Nanobody mutations against a putative Fis-like DNA-binding protein

Target, a putative Fis-like DNA-binding protein from Gammaproteobacteria: METSDNSPTDRFDRGPSGQLEKRETHLDPNATHSIPLSAHVKQAIDLYFAQMKDHDVANLYAIVMNEIEKPLLESALRHCGYNQTKAAKALGLSRSTLRKKLEQYGLS

Starting nanobody, numbered sequentially along the chain: QVQLVESGGGLVQAGGSLRLSCAASGSISGFISAGWYRQAPGKQRELVAAIISFGLINYADSVKGRFTLSRDNAKNTVYLQMNSLKPEDTAVYYCNVVSNKEYWGQGTQVTVSS

Backbone model:
């Protein structure tokens, strides 16, 4: 008898049950979330390019980064009591870089 | 599981408007993509419009400027406002959502008479 917890090991059961069966990997730290952020980003961008086919794509870097950076900066500012010096330190940015980004997003 | 229910299709004269709705059983704010495809008789299903993560939006060239895709996260609903309709817009319109997998609605018929 193996250790108490996970006696079984091979978890499958494709038998007759037509129900959804298991997944490929189990017990992983990310089992509590749908998918990691990096995977979400890759899937979204792959889909975007697939839908664009042969059309030219422009400004994609800025569009994606704006959606990520703005909430990151807002949350860091709020956590730091809107002290830009503390927020810059927490973000690992110079104060001048932080000011530039805040101006860019209308958060100054 | 996500279930999709389309509504709003019908018969309309050229130049007219329709608004399609797609209500999702789960939250669509966490989806990778939500939008509409269409299939006319004898043709392959083609993209009409989709909202993808990061606010990216694609429209088919044939509908740009005439169709507007939007969503209401509180109602878990995606809308397609179709203006200046043309006979070539006649098709079955399908709601499509991508999350952990791809989901499709049953389709709603749009017929544009000349």
């Amino acid at each position: 008898m193996e250790t108490s917890d996970n006696s079984p090991t091979d978890r499958f059961d494709r038998g007759p049950s037509g129900q959804l069966e298991k997944r490929e990997t189990h017990l992983d730290p990310n089992a509590t979330h749908s998918i990691p952020l990096s995977a979400h980003v890759k899937q979204a961008i792959d889909l975007y390019f697939a839908q664009m086919k042969d059309h030219d794509v422009a400004n994609l870097y800025a569009i994606v980064m704006n959606e990520i950076e703005k909430p990151l900066l807002e949350s860091a500012l709020r956590h730091c009591g809107y002290n830009q010096t503390k927020a810059a330190k927490a973000l690992g940015l110079s104060r001048s870089t932080l000011r530039k980004k805040l101006e860019q997003y209308g958060l100054s | 599981q996500v279930q999709l229910v389309e509504s709003g299709g019908g018969l309309v004269q050229a130049g007219g408007s329709l608004r399609l709705s797609c209500a999702a059983s789960g939250s669509i704010s966490g989806f990778i993509s939500a939008g509409w495809y269409r299939q006319a008789p004898g043709k392959q299903r083609e993209l009409v419009a989709a909202i993808i993560s990061f606010g990216l939006i694609n429209y088919a060239d044939s509908v740009k400027g005439r169709f507007t895709l939007s969503r209401d996260n509180a109602k878990n609903t995606v809308y397609l406002q179709m203006n200046s309709l043309k006979p070539e817009d006649t098709a079955v319109y399908y709601c499509n959502v991508v999350s952990n997998k791809e989901y499709w609605g049953q389709g709603t018929q749009v017929t544009v008479s000349s």

All structures and binding effects here were computed, and none should be taken as an experimental measurement.

The first step paired F54L in CDR2 with K101R in CDR3, and computed binding went down. The nanobody's F54 had rested against target V41, I45, V64, E67 and I68, a mostly hydrophobic patch, while K101 had no lasting contact. The mutant could not be placed reliably, so the starting design remained the template, the design on which the next mutations were made.

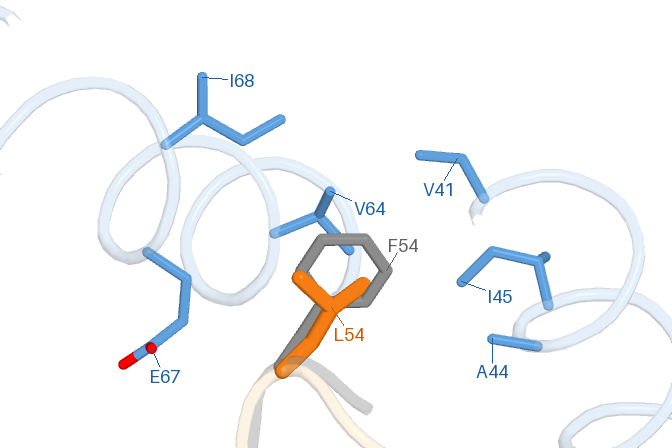
F54L laid onto the template's pose near target V41, I45, V64 and I68, with the old side chain gray, the new one orange and target residues blue. Only one of the repeated predictions is pictured each time, with dashes for its possible hydrogen bonds; a bond that most other predictions lack is treated as absent in the text.

Next, S33T in CDR1 ranked lower than the template. The serine had only grazed target L47 and Q51. Threonine's extra methyl may have crowded that spot, but with no dependable pose this was only a guess.

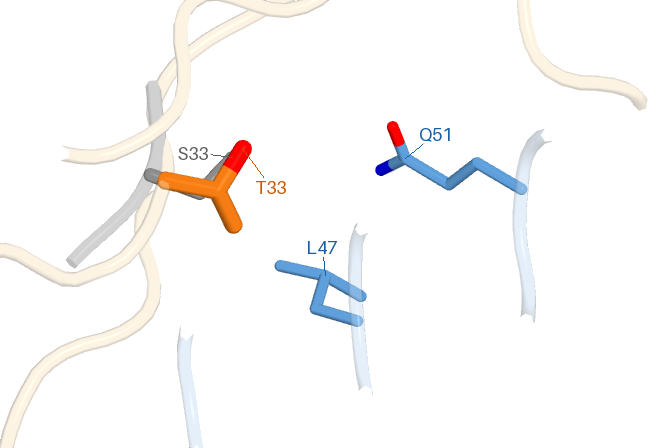
S33T laid onto the template's pose beside target L47 and Q51.

S33F, I52L and N58L together came out far behind in the prediction. In CDR2, I52 had packed against target A44, L47 and Y48, and N58 had touched Y48 and M52 while hydrogen-bonding to Q51. Leucine could not make that bond, and phenylalanine added considerable bulk at 33. No convincing pose emerged to separate these effects.

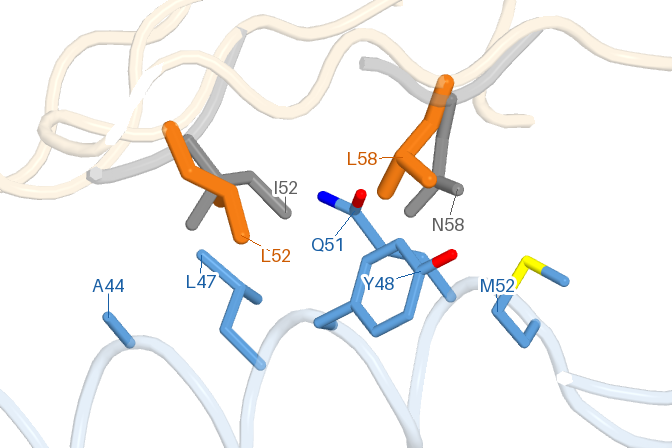
N58L and I52L laid onto the template's pose near target A44, L47, Y48, Q51 and M52.

F54L alone was predicted to be deleterious, and its pose was uncertain. In this template, the smaller leucine probably covered less of the patch between target V41 and I68 than the aromatic ring had.

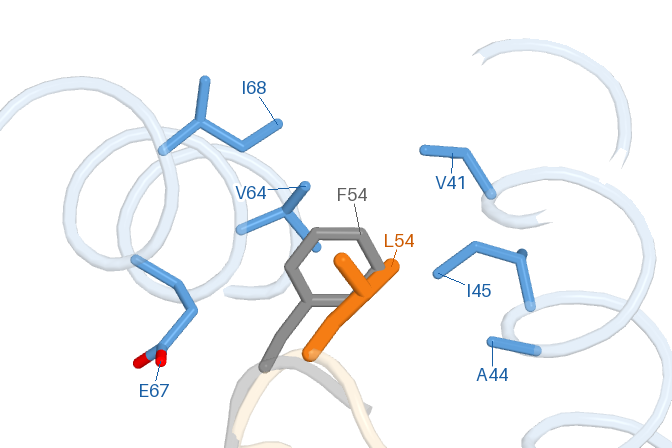
F54L with target V41, A44, I45, V64, E67 and I68.

With F54L and I57L combined, computed binding fell sharply. I57, also in CDR2, had made no consistent target contact, and the mutant lacked a trustworthy pose, so contacts did not explain why the pair fared worse than F54L alone.

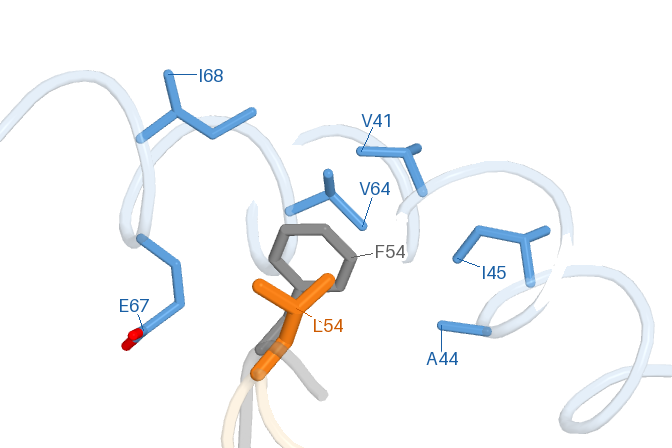
F54L laid onto the template's pose near target V41, I45, V64 and I68.

The CDR2 pair A50L and N58G came out ahead in the prediction. Where A50 had just brushed target Q51, leucine packed against L47, Y48 and Q51. Glycine at 58 gave up the hydrogen bond to Q51 and most of the contact with Y48 and M52. Plausibly, one side chain made room for a more hydrophobic neighbor, though neither mutation was tested alone.

The pose also shifted. The nanobody's framework L47 moved from target Q51 to M52, and its A60 met target H55. Its F54 gained target A44 but left I68, and its I52 left target L47. This design became the template.

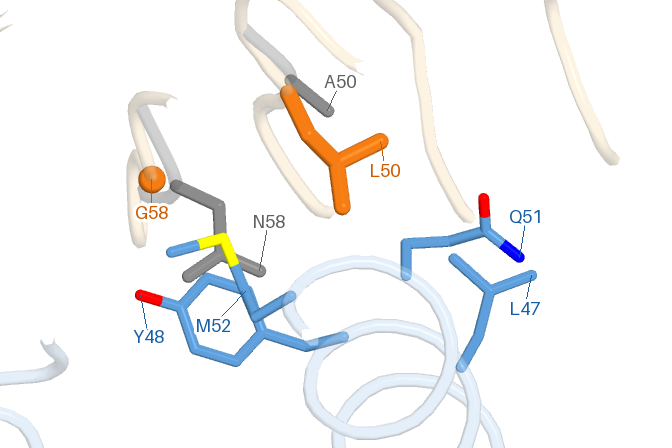
N58G and A50L near target L47, Y48, Q51 and M52, with the old binder laid onto the new pose.

The following step combined F54L, N96H and K101R, and computed binding went up. Leucine at 54 kept target V41, A44, I45 and V64, losing only E67. In CDR3, H96 formed a hydrogen bond to target Q51 where asparagine had made no steady contact, while R101 stayed uninvolved. The pose moved, and the nanobody's S33 also bonded to Q51.

Those polar contacts may have driven the gain, but no mutation was isolated. F54L had ranked lower in the starting design, so its effect may have depended on the surrounding residues. All three mutations were carried forward.

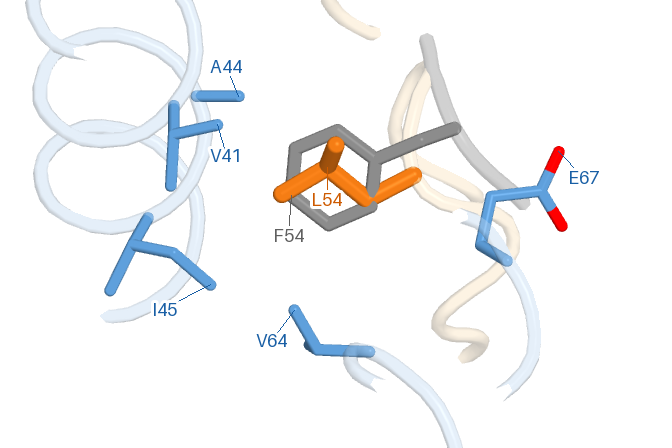
F54L with target V41, A44, I45, V64 and E67.

G55Y in CDR2 was predicted to be strongly deleterious. The glycine had lain lightly against target I63 and E67. Tyrosine packed on E67, but the nanobody shifted and its S33 lost the bond to target Q51. The loop probably needed glycine's small size or backbone freedom more than it needed another contact.

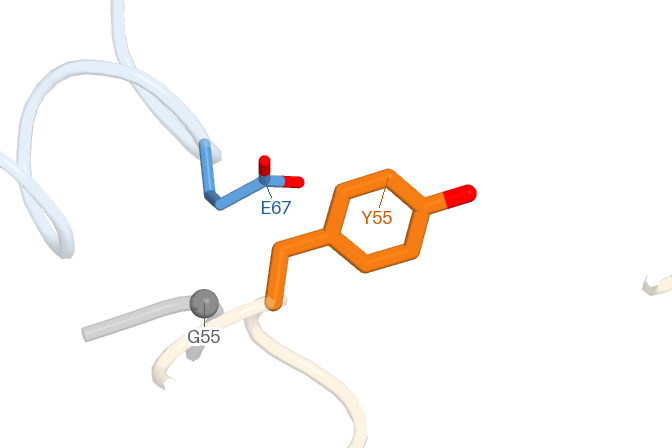
G55Y beside target E67.

L50F, I52V and L56Q, all in CDR2, ranked far lower as a set and gave no reliable pose. In the template, L50 had contacted target Y48, Q51 and M52, I52 had contacted A44 and Y48, and L56 had sat against Y48, L60 and I63. A polar amide in that last, greasy site was one likely cost, though a bulkier 50 or shorter 52 could have contributed.

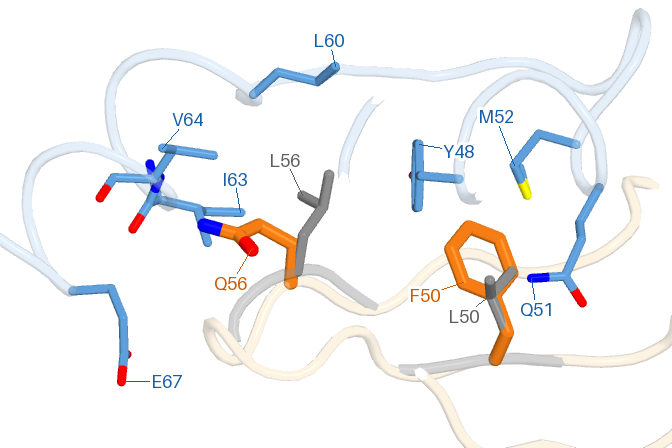
L56Q and L50F laid onto the template's pose near target Y48, Q51, M52, L60 and I63.

I57L by itself was predicted to be neutral. Isoleucine had scarcely reached target Y48, and the mutant made a hydrogen bond to it through the backbone, which needs no particular side chain. The template kept its isoleucine.

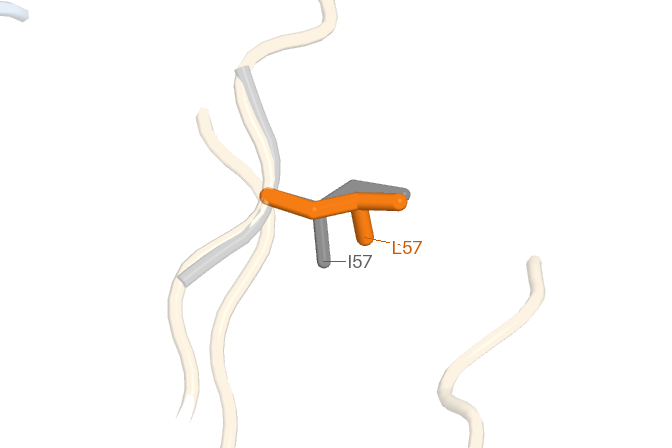
I57L, with no target residue close enough to be drawn.

Computed binding dropped with L50N. Asparagine still packed on target Y48 and hydrogen-bonded to Q51, but lost leucine's contact with M52. In the shifted pose, the nanobody's L56 gained target V64, while its framework Y37 lost a bond to Q51. The new polar contact apparently did not repay the loss of hydrophobic packing.

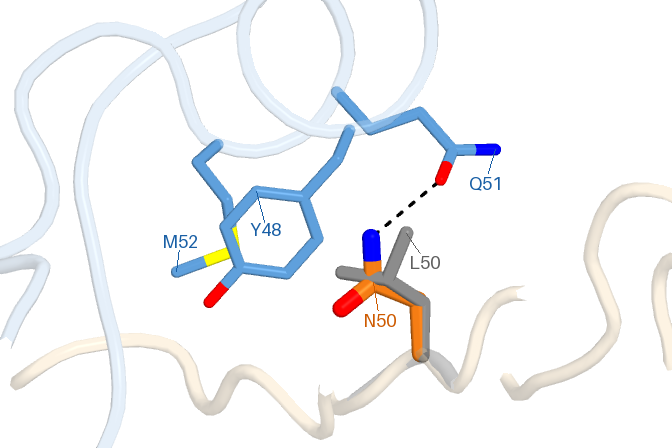
L50N near target Y48, Q51 and M52, with the old binder laid onto the new pose.

L50M with G58V came out behind in the prediction. Valine at 58 took over target Y48, Q51 and M52, leaving methionine at 50 against target L47. As the pose moved, the nanobody's I52 gained target L47 and its D61 bonded to H55. However, its I32 lost target A44 and L47, and its S33 lost the Q51 bond. Refilling position 58 may have pried CDR1 away, although the methionine could share the blame.

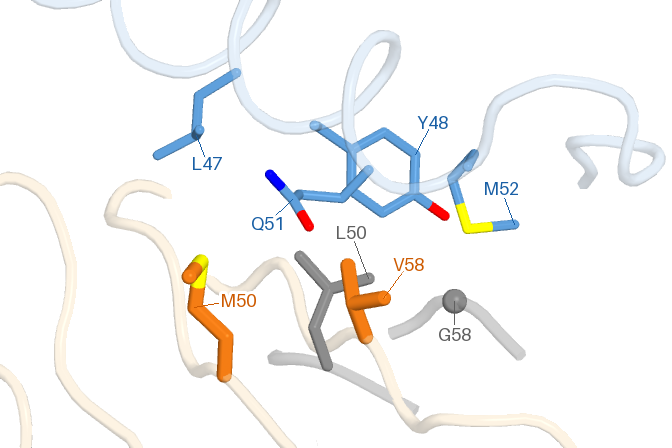
L50M and G58V with target L47, Y48, Q51 and M52.

Another pair, I32V and L50A, ranked lower. Valine in CDR1 held target Q43 and A44 but no longer reached L47, and alanine retained only a faint touch on Q51. The pose shifted, with the nanobody's L47 gaining target Q51 and its Y37 losing the bond there. Both mutations trimmed hydrophobic packing, a likely reason for the decline.

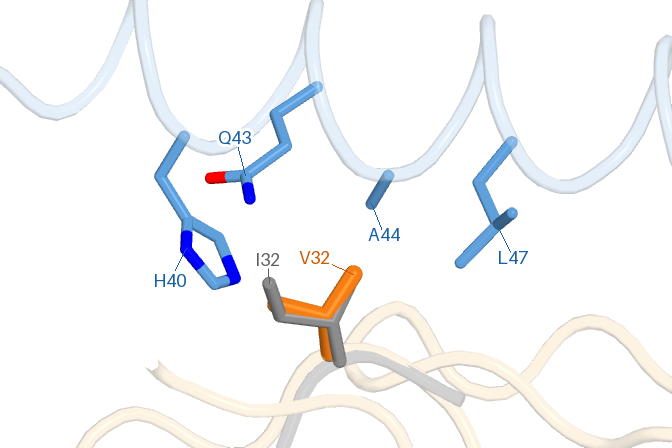
I32V with target H40, Q43, A44 and L47.

I52N was predicted to be beneficial. Isoleucine had packed against target A44 and Y48, whereas asparagine hardly met either. The nanobody's L56 gained target V64, but its I32 lost target L47 and its Y37 lost the Q51 bond. Less bulk at 52 may have let CDR2 settle, though the contacts offered no clear explanation. The mutation joined the template.

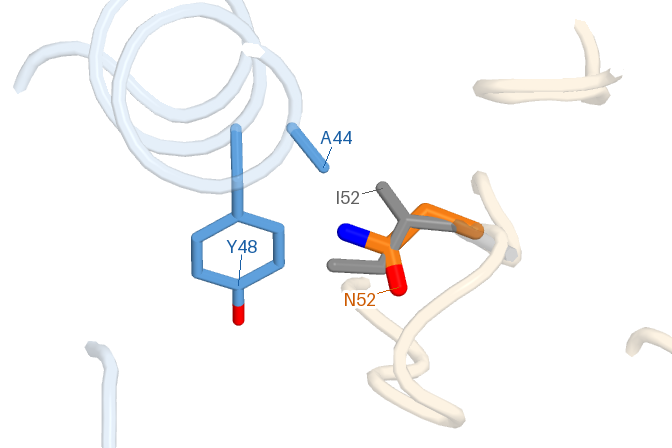
I52N near target A44 and Y48, with the old binder laid onto the new pose.

S29K and L56P together sent computed binding steeply down, leaving no credible pose. S29 in CDR1 had no regular partner, whereas L56 had packed against target Y48, L60, I63 and V64. Proline would shorten that reach and constrain the backbone, making it the likelier cause.

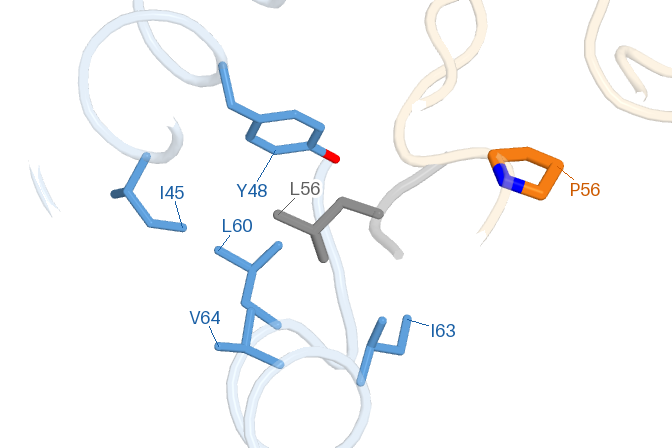
L56P laid onto the template's pose near target Y48, L60, I63 and V64.

L50S with L56I ranked far lower, and the mutant could not be positioned with confidence. Serine removed the hydrophobic side chain that had met target Y48 and Q51. Isoleucine, which branches closer to the backbone than leucine, may have fitted poorly among target Y48, L60, I63 and V64. Their separate effects were unresolved.

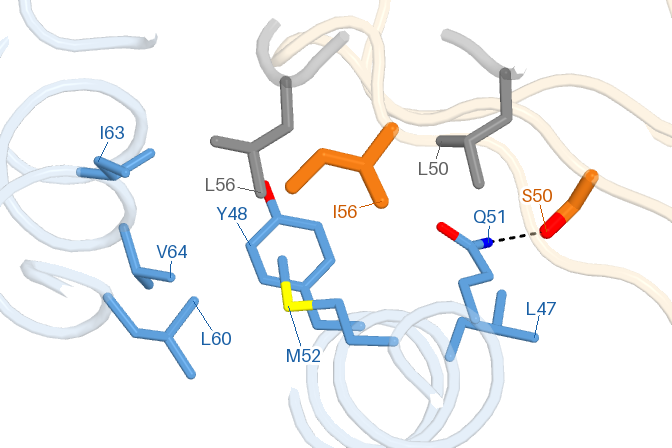
L56I and L50S with target Y48, Q51, M52, L60, I63 and V64.

The best design overall was the template established by I52N, carrying A50L, I52N, F54L, N58G, N96H and K101R. Its predicted binding was far better than the start's, with moderate confidence in the modelled interface.

Final nanobody: QVQLVESGGGLVQAGGSLRLSCAASGSISGFISAGWYRQAPGKQRELVALINSLGLIGYADSVKGRFTLSRDNAKNTVYLQMNSLKPEDTAVYYCHVVSNREYWGQGTQVTVSS

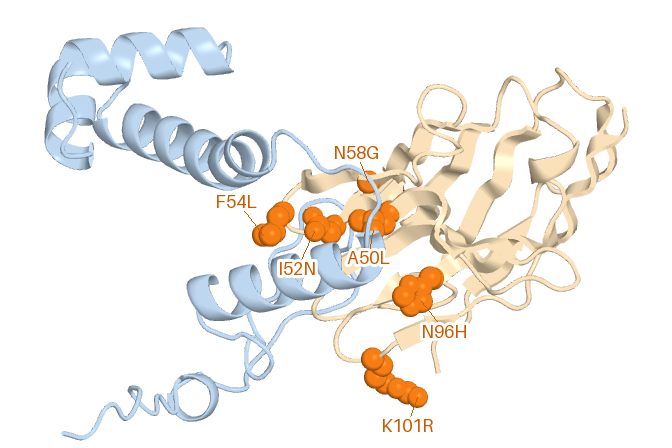
The whole final complex, with the target pale blue, the binder pale orange and side chains that differ from the start as orange spheres.

Overall, the predictions favored hydrophobic CDR2 side chains against the target's helices. The nanobody's L50 covered target Y48 and Q51, its L54 covered V41, A44, I45 and V64, and its L56 covered Y48, L60, I63 and V64. Leucine at 54 came out ahead only alongside other mutations, while phenylalanine was preferred in the starting design. Further packing came from the nanobody's I32 on target Q43 and A44, its V98 on target L47, and its L47 on target M52.

Polar contacts completed the modelled interface. The nanobody's S33 and S53 hydrogen-bonded to target Q51 and H40, respectively. Its framework A60 and D61 lay against target H55, and its K64 formed a salt bridge with target D56. The bond from its H96 to target Q51 was not among the final steady contacts.

The predictions also favored restraint between the packing residues, with asparagine at nanobody position 52 and glycine at 55 and 58, the last tested only in combination. They argued against bulk at 55, larger residues at 33, and small or polar residues at 50. Every design that replaced the nanobody's L56 also ranked far lower, although each carried other mutations too.